Designing a nanobody against a TfoX N-terminal domain protein

A surface that mixes exposed hydrophobic side chains, glycines and basic residues poses a chemical problem. A binder must cover the nonpolar groups and follow the contour of the bare backbone, without cutting polar atoms off from water and leaving them unpaired. Here that surface belongs to a TfoX N-terminal domain-containing protein from Rhodobacterales.

Target sequence: MPHNPDMAKQMRQDLGDLEGLTEQKMFGGLCYLHHGNMIGGVGPKGALYRTGKGALARALTLPGTTQMEMGGRKMGGFARLSNDAFADETTRLALTRMALDFVTTLPPKAPRS

Starting nanobody: QVQLQESGGGLVQAGGSLRLSCAASGSIFRTYAMGWYRQAPGKEREFVAGITTSGSTDYADSVKGRFTISRDNDTVYLQMNSLKPEDTAVYYCAALRLFPELGILIDIYWGQGTQVTVSS

Predicted complex (target, then binder):
């Protein structure tokens, strides 16, 4: 299932002028990375933000956010935002700020390009 | 630990074929999607093909119909047919950590690369 391109464009705009920003498209999803570290992404059923474990509890107070689960287990450090809630600028920008604050503290990974 | 080893690169004339292989530990293949990327001199590394643990595939438009990705329990393959000089690049195997419900890439682990050169 392809992601919504308007949501991907909005996430890109929310990230602003971030040095070291790259993107990856595959399997219908798209993600943005800072020096190889995933920041956030958009898929057909919503968006994902890498808030880090320290900000996750605060992220989950925002409307329409849920914790990422894989194999029925909750995963730390990622907040999922529904397609409907993505339209709310306040929530979207708060998650973006949390993700930027966390990801820019990470050491660079081997760059994709 | 993710360890990936590519093989099968080489020199081939335009119109020819090559088959790339990438070996990884068995637990990698049960957990990660696998992919092939390529990087030509002076260009950014680009996605070529990917295959999920369930066998779903994705291809860059530039290789659709010519390249086929496949996998078994411990190896991922890229069959490259009808090769063109534009396909000349270093080809990298990648283990791709995906969030499966959204199809969103979370992390990438890279192989060492294998050179493919297509002469006219």
């Amino acid at each position: 299932m392809p992601h919504n391109p308007d949501m991907a464009k909005q996430m890109r705009q929310d990230l602003g002028d971030l040095e070291g920003l790259t993107e990856q498209k595959m399997f219908g999803g798209l993600c943005y990375l800072h020096h190889g570290n995933m920041i956030g992404g958009v898929g057909p059923k919503g968006a994902l933000y890498r808030t880090g474990k320290g900000a996750l509890a605060r992220a989950l107070t925002l409307p329409g956010t849920t914790q990422m689960e894989m194999g029925g287990r909750k995963m730390g450090g990622f907040a999922r935002l529904s397609n409907d809630a993505f339209a709310d600028e306040t929530t979207r920008l708060a998650l973006t700020r949390m993700a930027l604050d966390f990801v820019t503290t990470l050491p660079p990974k081997a760059p994709r390009s | 630990q993710v360890q990936l080893q590519e093989s099968g690169g080489g020199l081939v004339q335009a119109g020819g074929s090559l088959r790339l292989s990438c070996a990884a530990s068995g637990s990698i293949f049960r957990t990660y999607a696998m992919g092939w990327y390529r990087q030509a001199p002076g260009k950014e590394r680009e996605f070529v093909a990917g295959i999920t643990t369930s066998g779903s595939t994705d291809y860059a438009d530039s290789v659709k119909g010519r390249f086929t990705i496949s996998r078994d329990n411990d190896t991922v393959y890229l069959q490259m047919n009808s090769l063109k000089p534009e396909d000349t690049a270093v080809y990298y195997c990648a283990a791709l950590r995906l969030f499966p419900e959204l199809g969103i890439l979370i992390d990438i682990y890279w192989g060492q690369g294998t050179q493919v050169t297509v002469s006219s």

All structures and effects on binding described here come from computation, and none is measured. In each round a script mutates the parent sequence, the best design so far, and only a variant that ranks higher replaces it. Residues are numbered sequentially along each chain, not by an antibody scheme.

Round 1. With D58R and E101D, predicted affinity falls sharply. In the parent, Asp58 of CDR2 hydrogen-bonds to the backbone of target Phe27, and Glu101 of CDR3 forms a salt bridge with target Arg80. Reversing one charge and shortening the other side chain could disrupt both links, but the variant cannot be placed reliably.

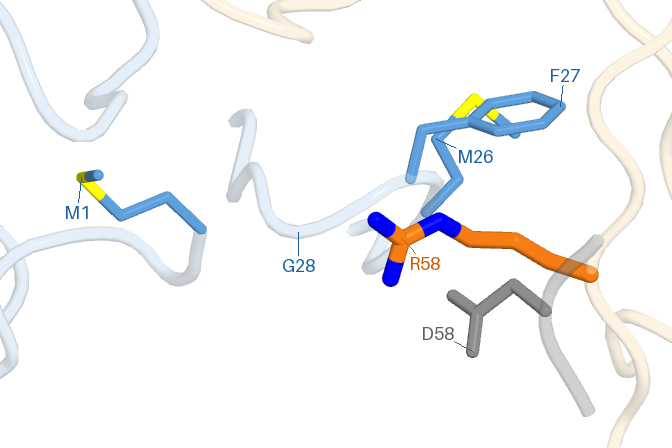
D58R beside target Met26, Phe27 and Gly28, with the old side chain gray, the new one orange and target residues blue. Here and below, any dashes link polar atoms that lie close in one sampled model; some don't hold up in repeat predictions, and the text doesn't count them.

Round 2. L98V leaves predicted affinity essentially unchanged. The smaller CDR3 side chain still rests against target Phe27, which binder Ala33 now also touches, so leucine's extra length appears dispensable.

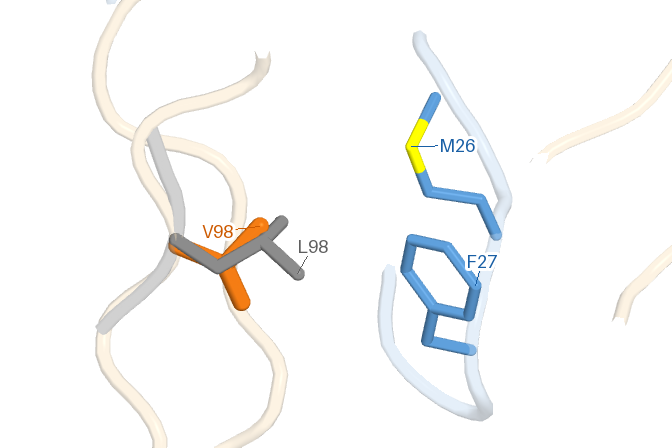
L98V with target Met26 and Phe27.

Round 3. The pair I51V and L102V ranks about level with the parent sequence. Either residue at CDR2 position 51 only grazes target Phe27. In CDR3, Val102 meets target Gly43 and Pro44, whereas leucine reaches Lys45, Gly46 and Arg80. The binder's Glu101 salt bridge disappears, perhaps offset by new contacts with target Met70 and Pro111.

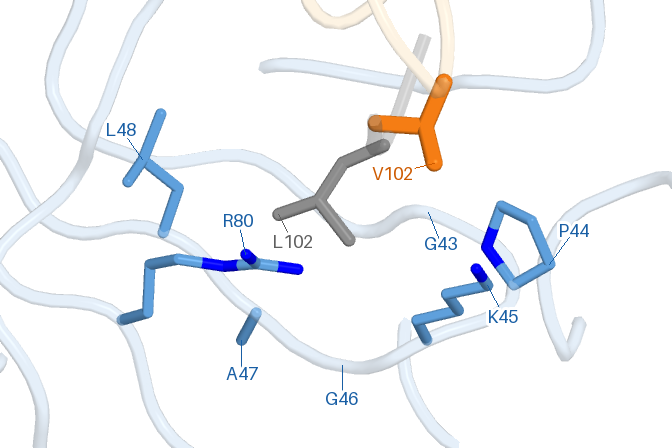
L102V with target Gly43 through Leu48 and Arg80.

Round 4. Combining L96A, L102F, I104F and L105P gives a far poorer predicted binder. In the parent's CDR3, Ile104 lies against target Gly41, Val42, Gly43 and Leu48, and Leu105 against target Gln24, Met26 and Cys31. No dependable complex emerges for the variant. The rings may crowd the surface, or proline may distort the loop.

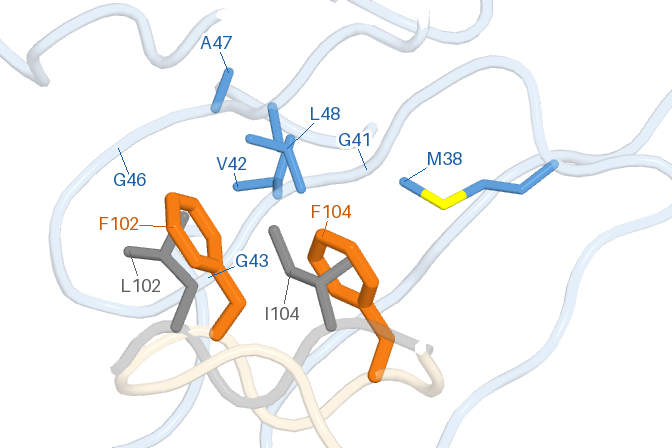
I104F and L102F near target Met38, Val42 and Leu48.

Round 5. Predicted affinity holds steady after S56E. Serine and glutamate alike barely reach target Phe27 from this CDR2 position, so the added charge seems to find no partner.

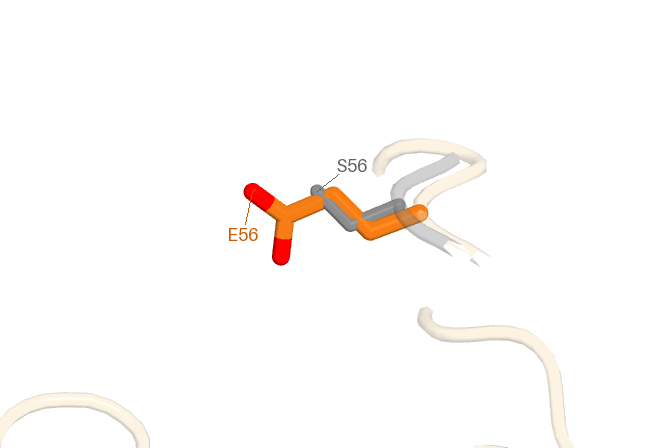
S56E, with no target residue near enough to draw.

Round 6. T52Y with I104F ranks much lower. The parent's Thr52, in CDR2, sits against target Phe27, so both mutations put rings where smaller side chains already make contact. Crowding is plausible, although the variant has no trustworthy bound structure to confirm it.

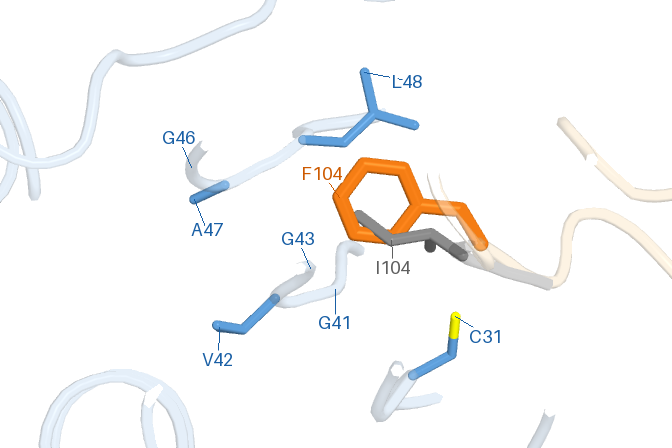
I104F among target Cys31, Val42 and Leu48.

Round 7. On its own, I51V makes little difference to predicted affinity. The residue stays at the fringe of target Phe27. Binder Trp110 gains a contact with target Pro111, as in rounds 3 and 5, again without evident benefit.

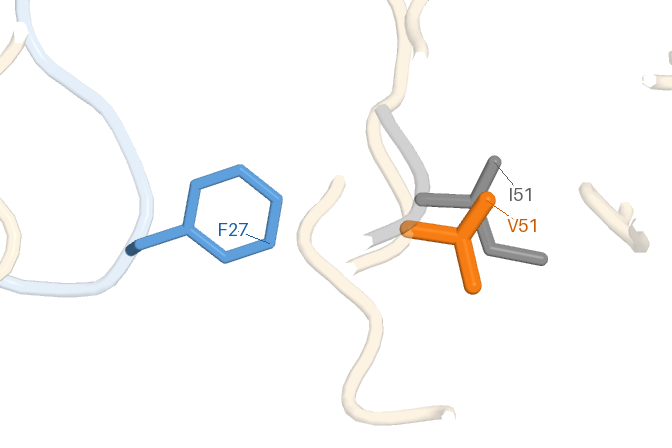
I51V with target Phe27.

Round 8. When S56R and L102W enter together, predicted affinity rises. Arg56 lies against target Phe27, which serine hardly reaches. Trp102 keeps leucine's contacts and adds target Gly43, Ala47 and Met68, while the binder's Glu101 salt bridge is lost. A flat indole plausibly suits this glycine-rich stretch, but either mutation could supply the gain. Both join the parent sequence.

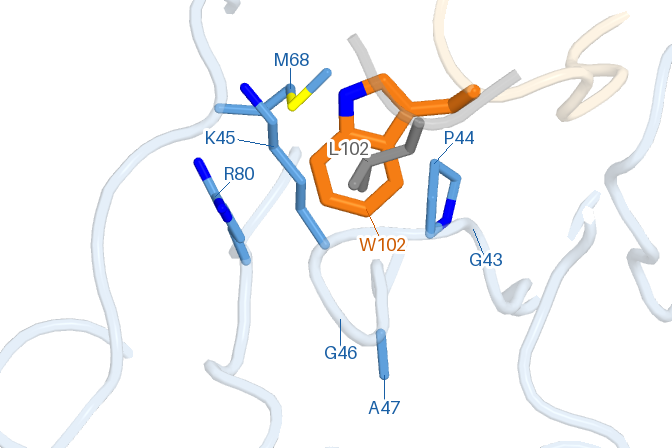
L102W with target Gly43 through Ala47, Met68 and Arg80.

Round 9. I104F alone yields a poorer predicted binder. The ring retains isoleucine's contacts with target Gly41, Val42 and Leu48 and adds Cys31 and Gly43. Lost packing therefore does not explain the result, and the compact, branched isoleucine may simply fit better.

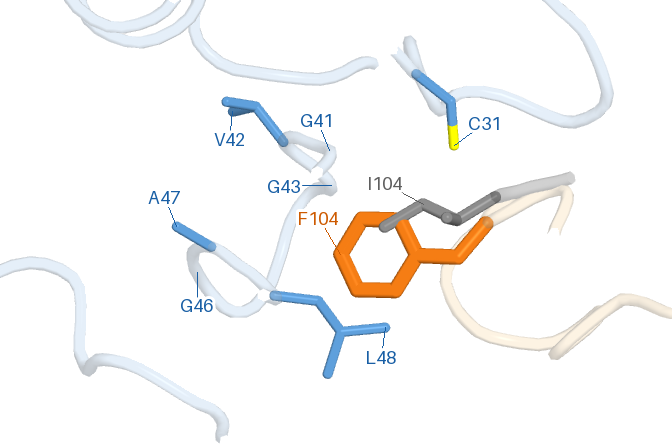
I104F with target Cys31, Gly41 through Gly43 and Leu48.

Round 10. Predicted affinity decreases steeply with I104P and I106M. The parent's Ile106 touches target Phe78 and shares a main-chain hydrogen bond with target Met38. A nearby proline could bend CDR3 out of this register, though the variant's placement is uncertain and methionine may also contribute.

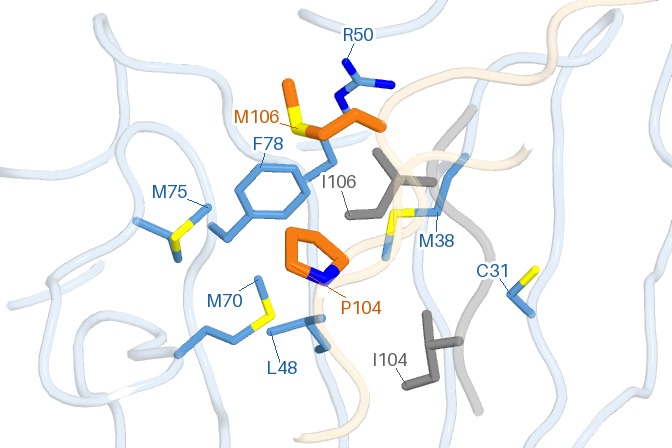
I104P and I106M laid onto the parent's pose, near target Met38, Leu48 and Phe78.

Round 11. G103N produces a better predicted binder. Glycine at this CDR3 position scarcely touches the target, whereas asparagine contacts target Phe27 and hydrogen-bonds to its backbone. The short amide probably helps by satisfying a polar group beside the hydrophobic ring. Asn103 is carried forward.

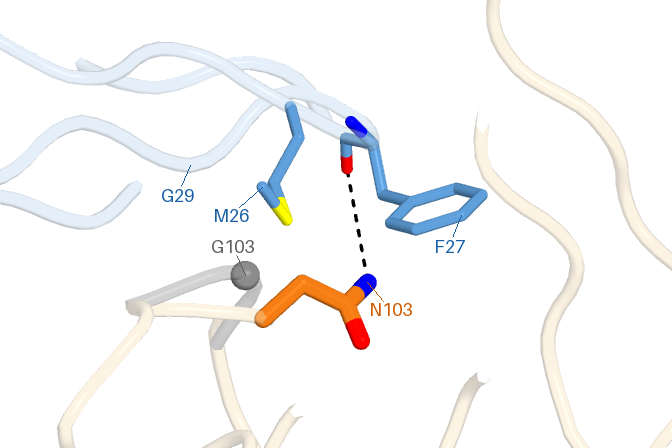
G103N with target Met26, Phe27 and Gly29.

Round 12. The double mutation D58A and L96A ranks far lower. Alanine can neither reproduce Asp58's hydrogen bond to target Phe27 nor match Leu96's reach toward target Met26. Either loss might explain why no convincing binding mode is found.

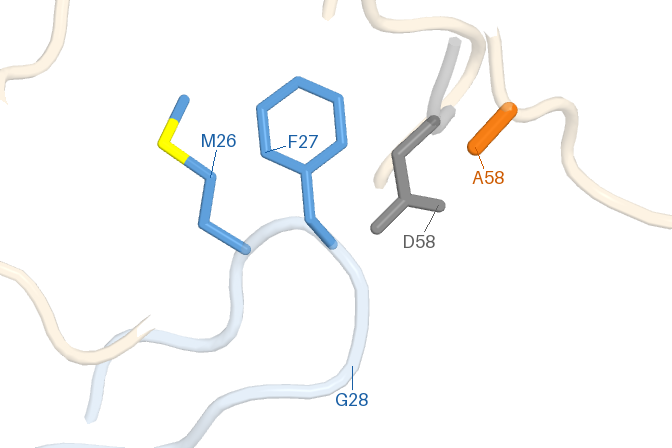
D58A with target Met26, Phe27 and Gly28.

Round 13. After W102F and I104F, predicted affinity falls. The nanobody shifts, with Phe102 taking over target Gly41 and Val42 from residue 104, which moves to target Cys31, Leu33 and Met38. Framework Tyr37 loses its hydrogen bond to target Gln24. The rearranged contacts apparently do not repay these losses.

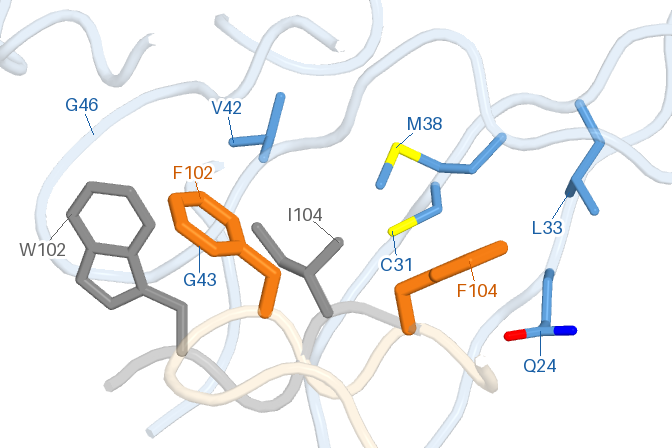
W102F and I104F near target Gln24, Cys31, Met38 and Val42.

Round 14. A much poorer predicted binder results from T52R, L96F, P100G and I104L. Binder positions 52, 96 and 104 keep their partners, but Gly100 gives up proline's contact with target Met70. That alone hardly explains so large a drop, and added flexibility in CDR3 may play a part.

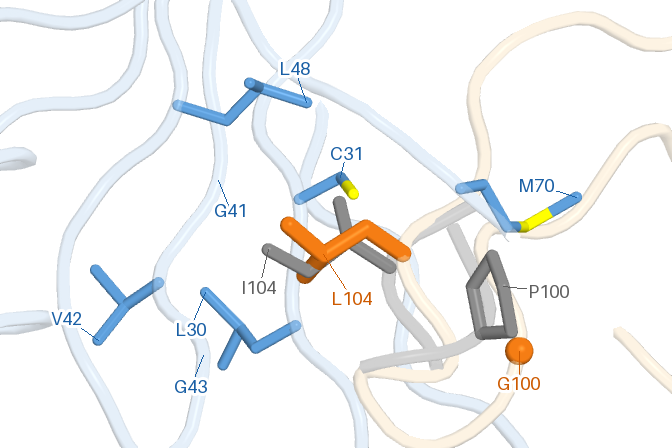
I104L and P100G near target Val42, Leu48 and Met70.

Round 15. With W102L, N103G, L105P and I106L, predicted affinity decreases greatly. The set removes the binder's broad indole and its amide at target Phe27, and puts proline where Leu105 meets target Gln24 and Cys31. The resulting complex is too uncertain to interpret, and the effects cannot be separated.

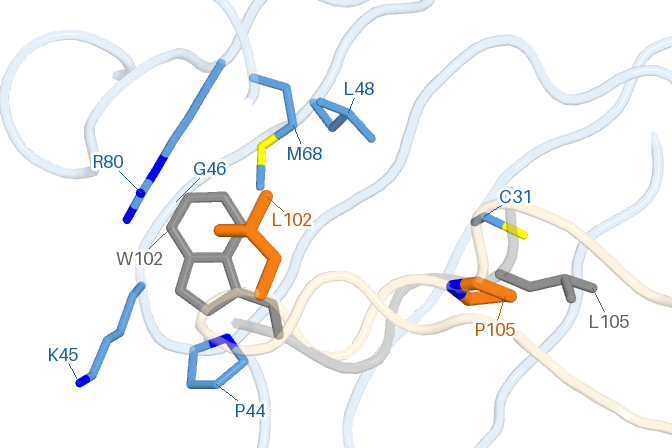
W102L and L105P near target Cys31, Pro44 and Arg80.

Round 16. The variant carrying I51Y, T52F, L96I and R97V ranks far lower. In the parent, residues 51 and 97 are peripheral, while Thr52 and Leu96 contact target Phe27 and Met26, respectively. New rings in CDR2 may crowd that patch, but no reliable arrangement is available to check.

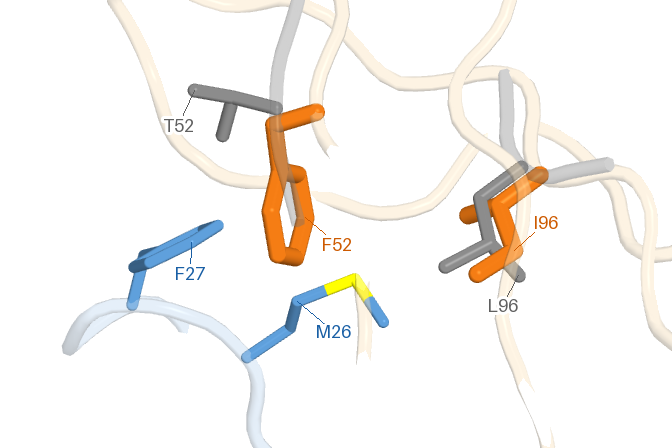
T52F and L96I with target Met26 and Phe27.

Round 17. Predicted affinity increases with G50A, T52L, L98I and I108V. In CDR2, Ala50 reaches target Phe27, which glycine only brushes, while binder Leu52 and Ile98 maintain contact with it. Val108 preserves the binder's backbone hydrogen bond to target Lys109, and framework Tyr92 and Trp110 gain contacts with the target's tail. A snugger aliphatic pocket around Phe27 is a reasonable inference, though no mutation is isolated. All four are kept.

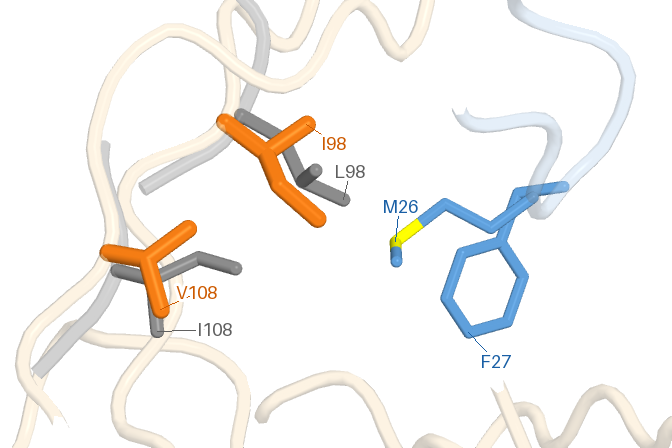
L98I and I108V, with target Met26 and Phe27.

Round 18. N103M ranks lower than the parent sequence. Methionine still touches target Phe27 but lacks asparagine's hydrogen bond to its backbone, suggesting that this position needs polarity as well as contact.

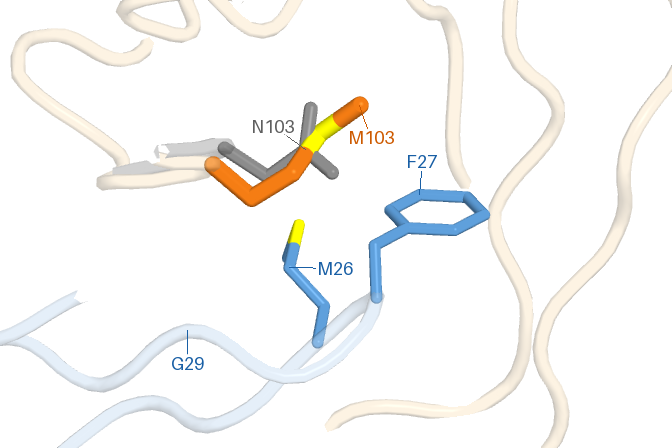
N103M with target Met26, Phe27 and Gly29.

The best design is that of round 17, a far better predicted binder than the starting nanobody, with a confidently modelled interface. It carries G50A, T52L, S56R, L98I, L102W, G103N and I108V.

Final sequence: QVQLQESGGGLVQAGGSLRLSCAASGSIFRTYAMGWYRQAPGKEREFVAAILTSGRTDYADSVKGRFTISRDNDTVYLQMNSLKPEDTAVYYCAALRIFPEWNILIDVYWGQGTQVTVSS

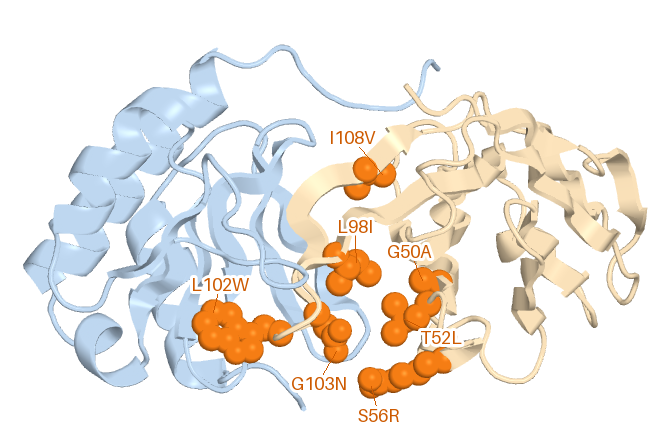
The final complex, with the target pale blue, the binder pale orange and side chains that differ from the start as orange spheres.

The predictions favor a binder that surrounds target Phe27 and also satisfies its backbone. Binder Ala50, Leu52, Ile98 and Arg56 supply the packing, while the short polar side chains of Asp58 and Asn103 supply hydrogen bonds. Of the retained mutations, only G103N shows its benefit in isolation.

Along the target's glycine-rich stretch, the preferred CDR3 has a broad aromatic at 102 and branched aliphatic residues at 104 through 106. Around these, binder Leu96 covers target Met26, binder Tyr37 hydrogen-bonds to target Gln24, and the binder's acidic Glu101 and Asp107 pair with target Arg80 and Lys109.

The predictions most clearly disfavor phenylalanine at binder position 104 and loss of the amide at 103. With less certainty, because these changes occur only in combinations, they also disfavor aromatics or arginine at 52, replacement of Asp58 or Leu96, and proline at 104 or 105.